# Side-chain changes in a minibinder designed against RlpA

The target is the bacterial probable endolytic peptidoglycan transglycosylase RlpA, and the sequence used may cover only one domain.

Target sequence: MKKHKKIALTTFFALLLGIIPYSKAHKYAYATRPAPREAKMGVASWYSKESPGIKRTTANNEIFDDTSLTCAMWGVPFHQKLRITNLQNGRSIVVRVNDRGPHKRLVRKGRVVDLTKRAFASLGATKKGLIPVKVEFL

Starting minibinder, 64 residues: QEERERRSQEMMRKFRELFESYLKIEEKEESDHDHHDHHHHHHDEEVVKQFRQLRKEFREMMRQ

Co-folded model of the target and the binder:
């Protein structure tokens, strides 16, 4: 890991180590780029093969497995790894995206990710089956 | 950098507090079989809207 070209990085979080004339291009590059690695916060739940619409295979054609550490999330490439942190107790796990996200109605209520039963339980599941989470892209 | 982390922690705390209100509303609905309280449903929508707004603000802050 470089020794913190932090000075050069301070201007483009992405930095670009001293290449673009920082003062001007920085603003435009920042404004036009999506923030693909920024953490998200929202509500997580779990789903099982008994949930409505759940098939034997996930959206990326894997066999659905309630005991795997995988998840369903919209707008995230399959195989992307995420760190999910339960904001109520601080526990976290790493899961891999292999399915499409929650039903549209649930997304409207703030649901961002559905976890397998095992992944959800590993986070110290609540009685309601919902937890507030931070989602970090790894 | 340190200030951003402080703001992030503060926003996560607010997130937890708002979520607890959301959970209490859901618990009440589950025990009420009739769902005859229409005003209750409007509260759910308001809490959800606030939840969404806070998520958006958090994302924007993290981009800075």
């Amino acid at each position: 890991m470089k020794k913190h070209k932090k000075i050069a990085l301070t201007t483009f979080f992405a930095l670009l180590l001293g290449i673009i004339p920082y003062s001007k291009a920085h603003k435009y590059a920042y404004a036009t780029r999506p923030a693909p690695r920024e953490a998200k916060m929202g509500v997580a739940s779990w789903y099982s093969k008994e949930s409505p619409g759940i098939k034997r295979t996930t959206a990326n054609n894997e066999i659905f497995d309630d005991t795997s550490l995988t998840c369903a999330m919209w707008g995230v490439p399959f195989h992307q790894k995420l760190r999910i942190t339960n904001l109520q107790n601080g526990r976290s796990i790493v899961v891999r995206v292999n399915d499409r996200g929650p039903h549209k109605r649930l997304v409207r209520k703030g649901r961002v990710v559905d976890l397998t039963k095992r992944a959800f339980a590993s986070l110290g599941a609540t009685k309601k089956g919902l937890i507030p989470v931070k989602v970090e892209f790894l | 950098q340190e200030e951003r982390e402080r703001r992030s922690q503060e926003m996560m705390r607010k997130f937890r507090e708002l979520f607890e209100s959301y959970l209490k509303i859901e618990e009440k609905e589950e025990s009420d079989h009739d769902h005859h309280d229409h005003h209750h449903h409007h509260h759910d929508e308001e809490v959800v809207k606030q939840f969404r707004q806070l998520r958006k603000e958090f994302r924007e802050m993290m981009r800075q």

The target site centers on a strand running from Glu38 to Val43. Its Met41, Gly42 and Val43 form a largely nonpolar surface with Leu87, Leu130, Ile131 and Pro132, bordered by the basic Arg108, Lys109, Lys128 and Lys134. The binder meets this site with two helices.

All structures and outcomes here are computed predictions, unconfirmed by experiment. Each candidate is made from, and compared with, the parent sequence, meaning the best design up to that point.

## 1. M12R + F19I + L23F

All three changes lie in the binder's first helix. Met12 rests on target Met41, Leu87 and Lys134, Phe19 covers target Val43, Leu130, Ile131 and Pro132, and Leu23 touches target Lys128 and Leu130. In the modelled complex, this variant binds less favorably than the parent sequence and is dropped. It cannot be placed reliably on the target, so its contacts are unknown and no single change can be blamed.

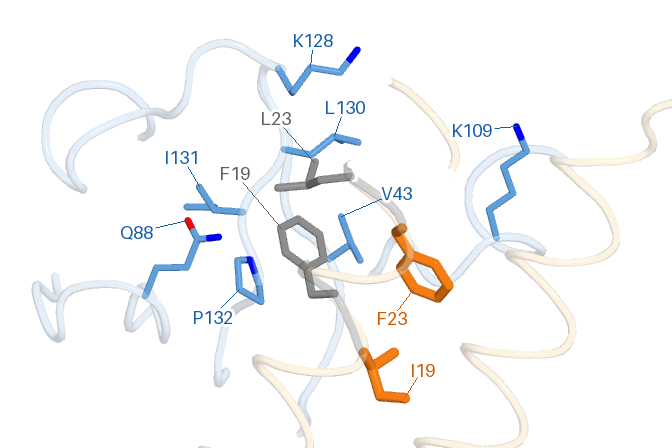
F19I and L23F, with the variant overlaid on the parent pose, showing old side chains in gray, new ones in orange, and target residues including Val43, Lys128 and Leu130 in blue. In every panel, a dashed line is a polar contact in that particular model; a bond that most other predictions lack is treated as absent in the text.

## 2. F19V

Binder Phe19, which lies across target Val43 and Leu130 to Pro132, is now changed alone. With F19V, the predicted complex seems more loosely bound, and the parent stays. Again no dependable binding geometry emerges. A small, β-branched side chain probably cannot cover this patch as the ring does, and it suits a helix less well. The same may apply to isoleucine in candidate 1.

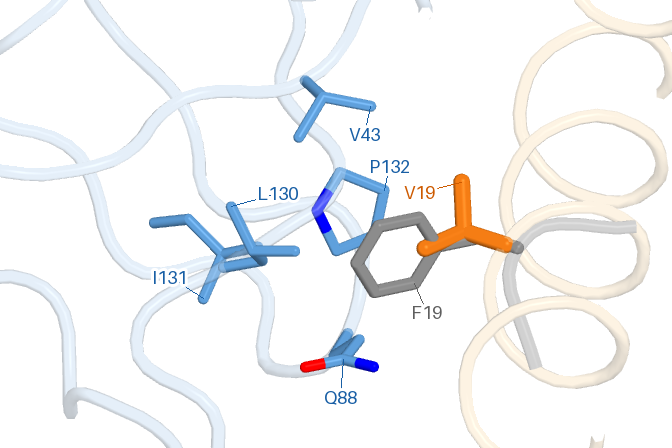
F19V overlaid on the parent pose, near target Val43, Leu130, Ile131 and Pro132.

## 3. E30Y

Glu30, late in the binder's first helix, forms a salt bridge with target Lys128. Here E30Y keeps predicted binding about steady and is not adopted. Tyr30 finds no lasting contact, and binder Leu23 also loses touch with target Lys128. The salt bridge from this position appears to contribute little.

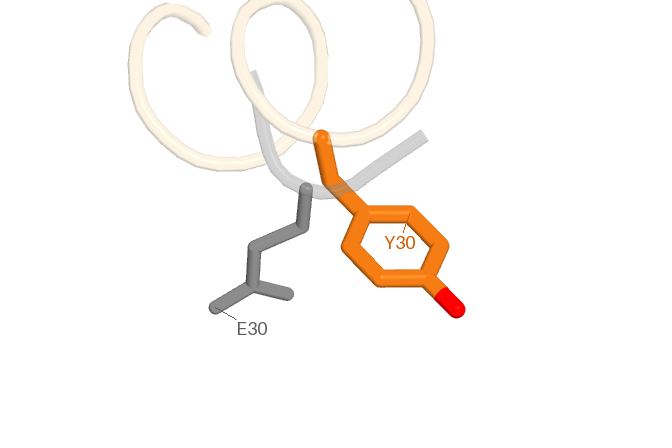
E30Y, with the parent binder overlaid on the new pose and no target residue near enough to draw.

## 4. R55Q

Arg55, in the binder's second helix, hydrogen-bonds to the backbone of target Met41 and lies against Met41 and Gly42. The R55Q variant is predicted to engage the target far more strongly and becomes the parent sequence.

Gln55 keeps that hydrogen bond and adds one to the backbone of target Gly110. Elsewhere, binder Tyr22 gains a hydrogen bond to the backbone of target Lys109, while binder Glu30 and Arg63 lose their respective contacts with target Lys128 and Glu38. A glutamine amide can both donate and accept hydrogen bonds, which probably lets it link the strand to the neighboring loop. Removing a positive charge near a basic surface may also help.

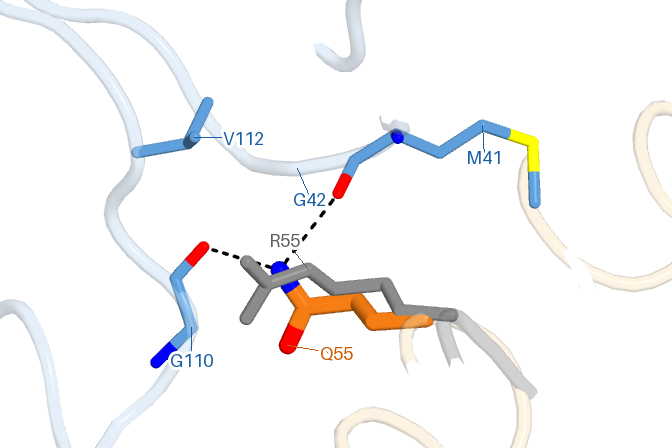
R55Q among target Met41, Gly42, Gly110 and Val112.

## 5. M12E

Binder Met12 sits against target Met41, Leu87 and Lys134. Once M12E is made, the computed interaction is roughly preserved, and the parent is unchanged. Glu12 still touches target Leu87 and Lys134 and forms a salt bridge with the lysine, but it loses contact with target Met41. The new charge pair may simply offset the lost nonpolar packing.

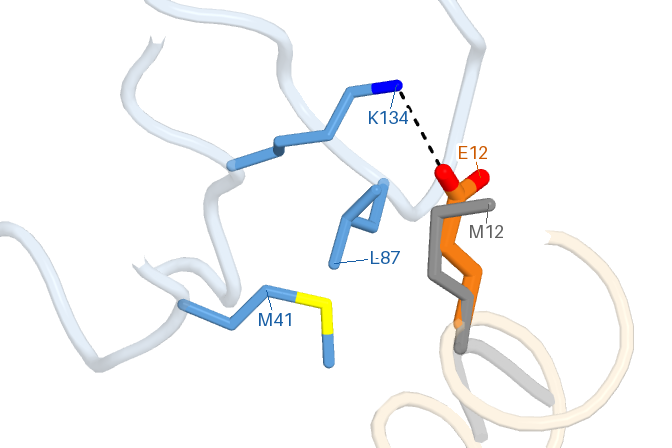
M12E beside target Met41, Leu87 and Lys134.

## 6. M12E + L23E + F58Y

M12E recurs with changes at binder Leu23, which touches target Lys128 and Leu130, and at second-helix Phe58, which covers target Ala39, Lys40, Met41 and Lys134. In the modelled complex, the variant binds about as favorably as the parent and is not carried forward. Glu12 again pairs with target Lys134, and Tyr58 retains the ring's contacts. Glu23 touches only target Lys128, without a salt bridge. The changes may each be nearly neutral, or small effects may cancel.

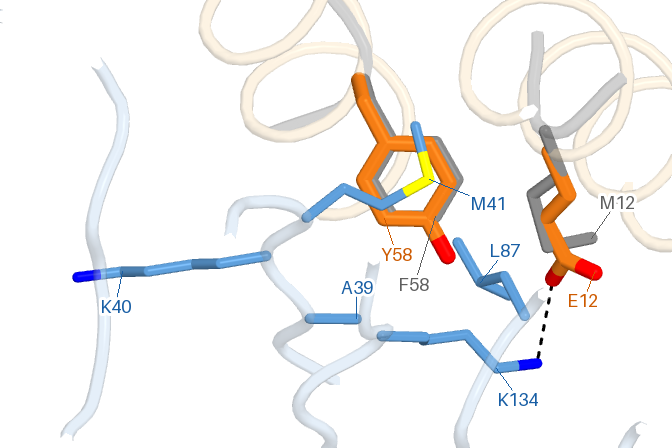
F58Y and M12E with target Ala39, Lys40, Met41, Leu87 and Lys134.

## 7. S31A

Ser31, in the binder's first helix, has no persistent contact with the target. With S31A, the predicted complex seems about as tightly bound, so serine stays. Ala31 is likewise outside the interface, and alanine's preference for helices brings no evident benefit.

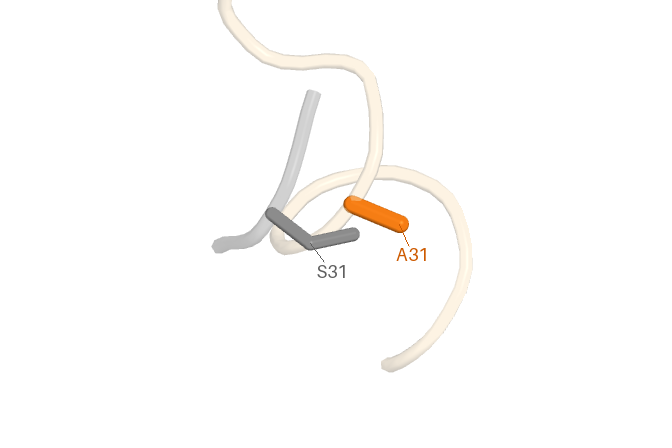
S31A, with no target residue close enough to be shown.

## 8. M12E + R59A

Binder Met12 contacts target Met41, Leu87 and Lys134, while Arg59 in the second helix leans on target Lys40. Here M12E + R59A raises predicted binding, and both changes enter the parent sequence.

Glu12 forms its salt bridge with target Lys134, this time keeping contact with Met41 as well as Leu87. Ala59 only grazes target Ala39 and Lys40. Since M12E alone is neutral on the same parent, the gain seems to require R59A, either by itself or in concert with Glu12. Removing an arginine from beside target Lys40 plausibly relieves charge repulsion.

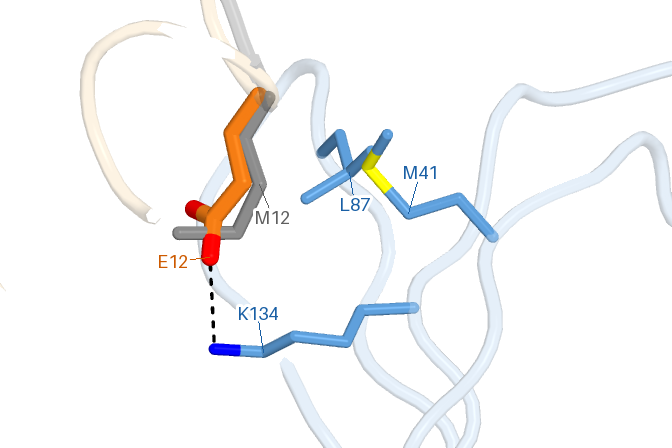
M12E near target Met41, Leu87 and Lys134, with the previous binder overlaid on the new pose.

## 9. Y22L + F51G

Binder Tyr22 touches target Val43 and Lys109 and hydrogen-bonds to the latter's backbone. Phe51, in the second helix, contacts target Val43 and Gly110. The Y22L + F51G variant is predicted to engage the target about as strongly as the parent, which is retained.

Neither new residue holds a contact. Binder Leu23 and Glu26 also lose target Leu130, and binder Glu29 loses its salt bridge with target Lys109. The contacts do not explain why so much loss is tolerated.

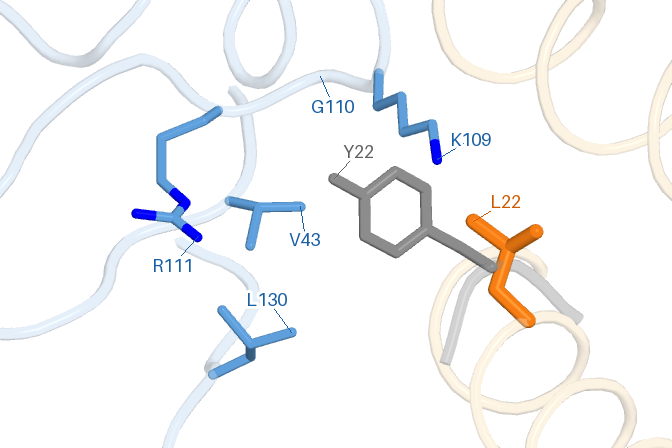
Y22L with nearby target residues including Val43, Lys109, Gly110 and Leu130.

## 10. F58Y

Binder Phe58 lies over target Ala39, Lys40, Met41 and Lys134. Once F58Y is made, the modelled interaction is essentially preserved, and phenylalanine stays. Tyr58 still covers target Ala39 to Met41 but no longer touches Lys134. As in candidate 6, the ring seems to do the work, with no clear gain from the hydroxyl.

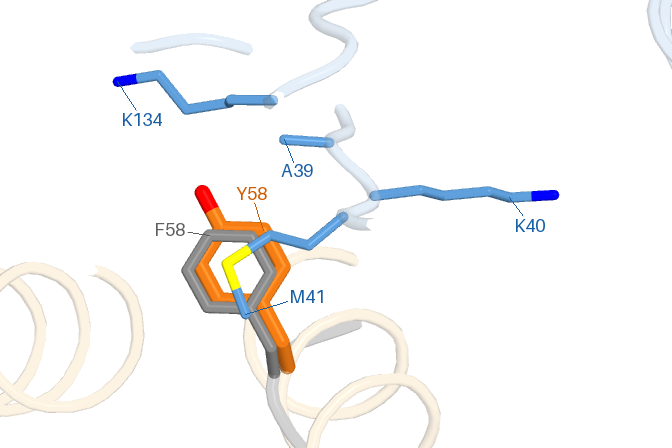
F58Y with target Ala39, Lys40, Met41 and Lys134.

## 11. E12K + E29Q

In the binder's first helix, Glu12 and Glu29 form salt bridges with target Lys134 and Lys109, respectively. Here E12K + E29Q lowers predicted binding and is discarded.

Lys12 still touches target Met41 and Leu87 but puts a positive charge near Lys134. Gln29 only brushes target Lys109, which binder Arg52 now contacts. The changes are not tested separately, but repulsion at position 12 is the likelier cause, since candidate 9 loses the Glu29 salt bridge without apparent cost.

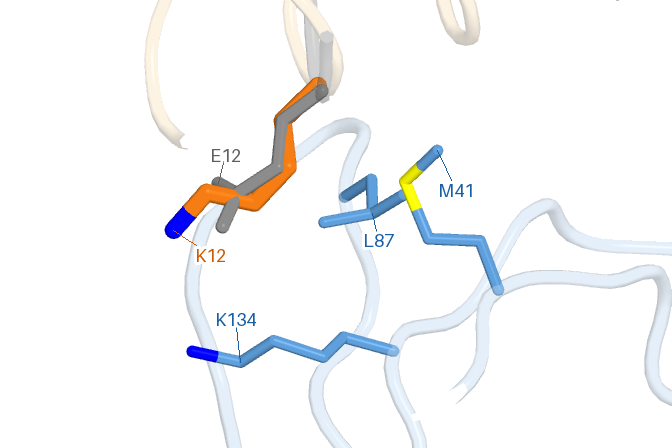
E12K beside target Met41, Leu87 and Lys134.

## 12. F58S

This change removes the ring of binder Phe58, which spans target Ala39, Lys40, Met41 and Lys134. In the modelled complex, the variant binds far less favorably than the parent and is rejected. Ser58 reaches only target Met41. Given that tyrosine is tolerated, this part of the strand probably needs a broad side chain to cover it.

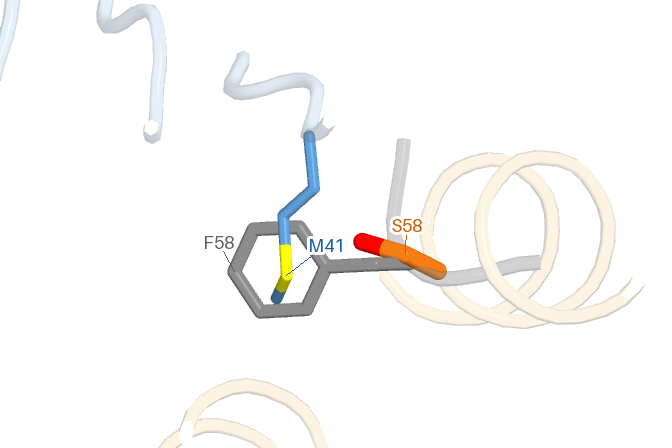
F58S and target Met41, with the parent binder overlaid on the new pose.

## 13. E12D + F51K + R52W

Binder Glu12 pairs with target Lys134, and Phe51 touches target Val43 and Gly110. Binder Arg52 rests on target Arg108 and hydrogen-bonds to the backbone of target Val107. With these three changes, the predicted complex seems far more loosely bound, and the parent stands.

The variant's placement is too uncertain to assign contacts. Aspartate may be too short, lysine may be repelled by the basic rim, or tryptophan may not fit. Loss of the Phe51 ring alone is a weaker explanation, because candidate 9 tolerates glycine there.

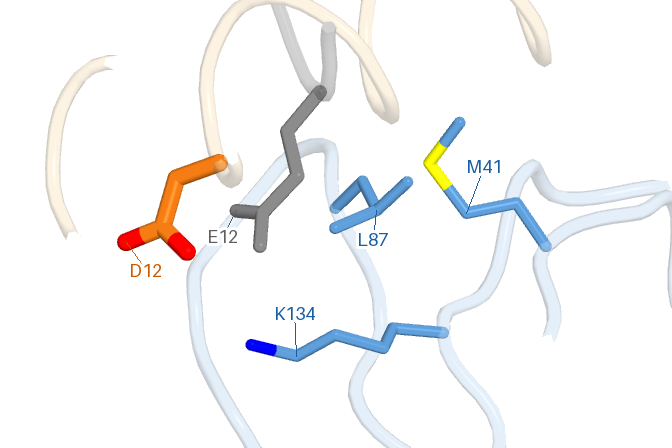
E12D overlaid on the parent pose, near target Met41, Leu87 and Lys134.

## 14. Q9M + R16M + E27F

Along the binder's first helix, Gln9 has no stable target contact, Arg16 rests on target Leu87, and Glu27 just reaches target Lys128. The variant is predicted to engage the target about as strongly as the parent and is not kept. Met9 stays out of contact, Met16 touches target Leu87 and Gln88, and Phe27 lies against target Lys128. Extra nonpolar contact at these edges apparently adds little.

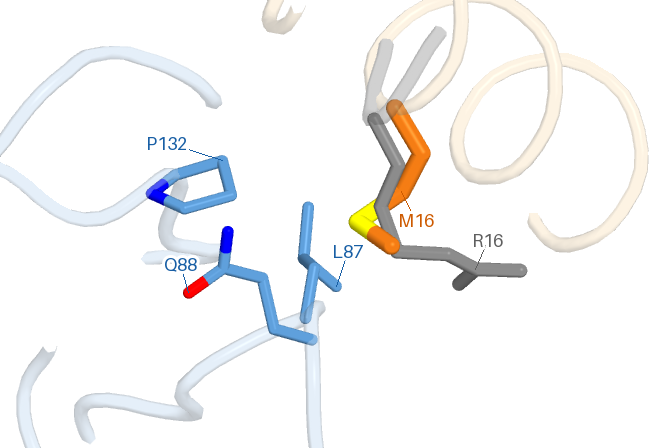
R16M with target Leu87, Gln88 and Pro132.

## 15. R16V + L23E + E26M

Binder Arg16 contacts target Leu87, while Leu23 and Glu26, farther along the same helix, both touch target Leu130. Once these changes are made, the computed interaction is strengthened, and all three pass into the parent sequence.

Val16 keeps the contact with target Leu87, Glu23 forms a salt bridge with target Lys128, and Met26 lies against target Lys109 and Leu130. Binder Arg52 gains contact with target Lys109, and binder Phe51 loses target Gly110. Positions 23 and 26 effectively trade character, putting the acid by a lysine and the nonpolar chain by a leucine. This matching may explain the gain, but no change is isolated, and L23E also occurs in the neutral candidate 6.

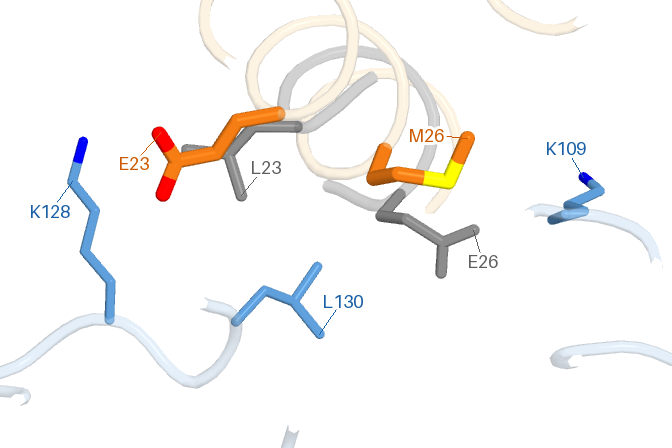
L23E and E26M with target Lys109, Lys128 and Leu130.

## 16. R4M + V16I + Q55N

Binder Arg4 makes slight contact with target Pro36, Val16 touches target Leu87, and Gln55 hydrogen-bonds to the backbones of target Met41 and Gly110. Here the combination lowers predicted binding and is not adopted.

Met4 has no lasting contact, and Ile16 stays on target Leu87. Asn55 touches target Met41 but makes neither hydrogen bond. Binder Phe15 gains target Leu87, while binder Arg52 loses target Lys109. Asparagine, one methylene shorter than glutamine, probably cannot span the gap between strand and loop, although the other changes may contribute.

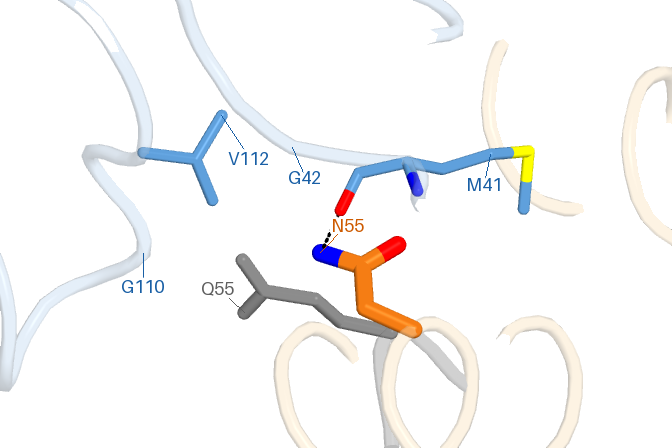
Q55N among target Met41, Gly42, Gly110 and Val112.

## Final design and what the predictions favor

Candidate 15 is the best design overall, carrying M12E + R16V + L23E + E26M + R55Q + R59A. It is predicted to bind far more favorably than the starting design, and its interface is modelled with confidence.

Final sequence: QEERERRSQEMERKFVELFESYEKIMEKEESDHDHHDHHHHHHDEEVVKQFRQLQKEFAEMMRQ

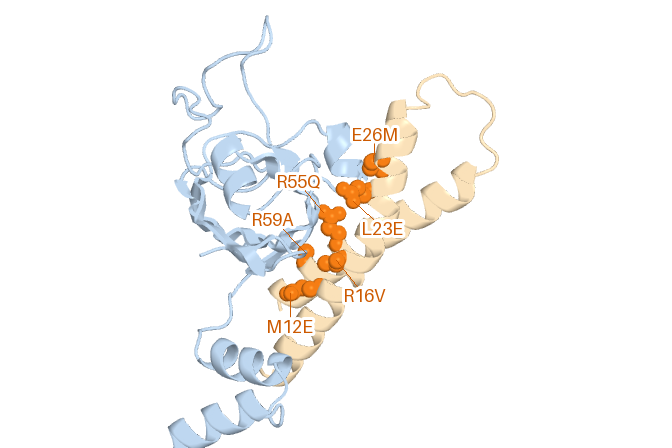
The final complex, with the target in pale blue, the binder in pale orange, and side chains that differ from the start as orange spheres.

The predictions favor an interface carried by binder positions 19, 55 and 58. Position 19 prefers phenylalanine over the nonpolar patch around target Val43 and Pro132. Position 55 prefers glutamine, which links the backbones of target Met41 and Gly110. Position 58 takes phenylalanine or tyrosine against target Ala39 to Met41. Binder Phe15 also covers the center of the site, though no candidate tests it.

Around this core, the favored design places glutamates at binder positions 12 and 23, facing target Lys134 and Lys128. It also has valine at 16, methionine at 26 and alanine in place of arginine at 59. The evidence for all these gains comes from combined changes.

The predictions argue against shrinking the rings at binder positions 19 and 58. Less directly, they also argue against shortening the amide at 55 or facing target Lys134 with a positive charge. The changes tried at binder positions 9, 27, 30 and 31 make little predicted difference.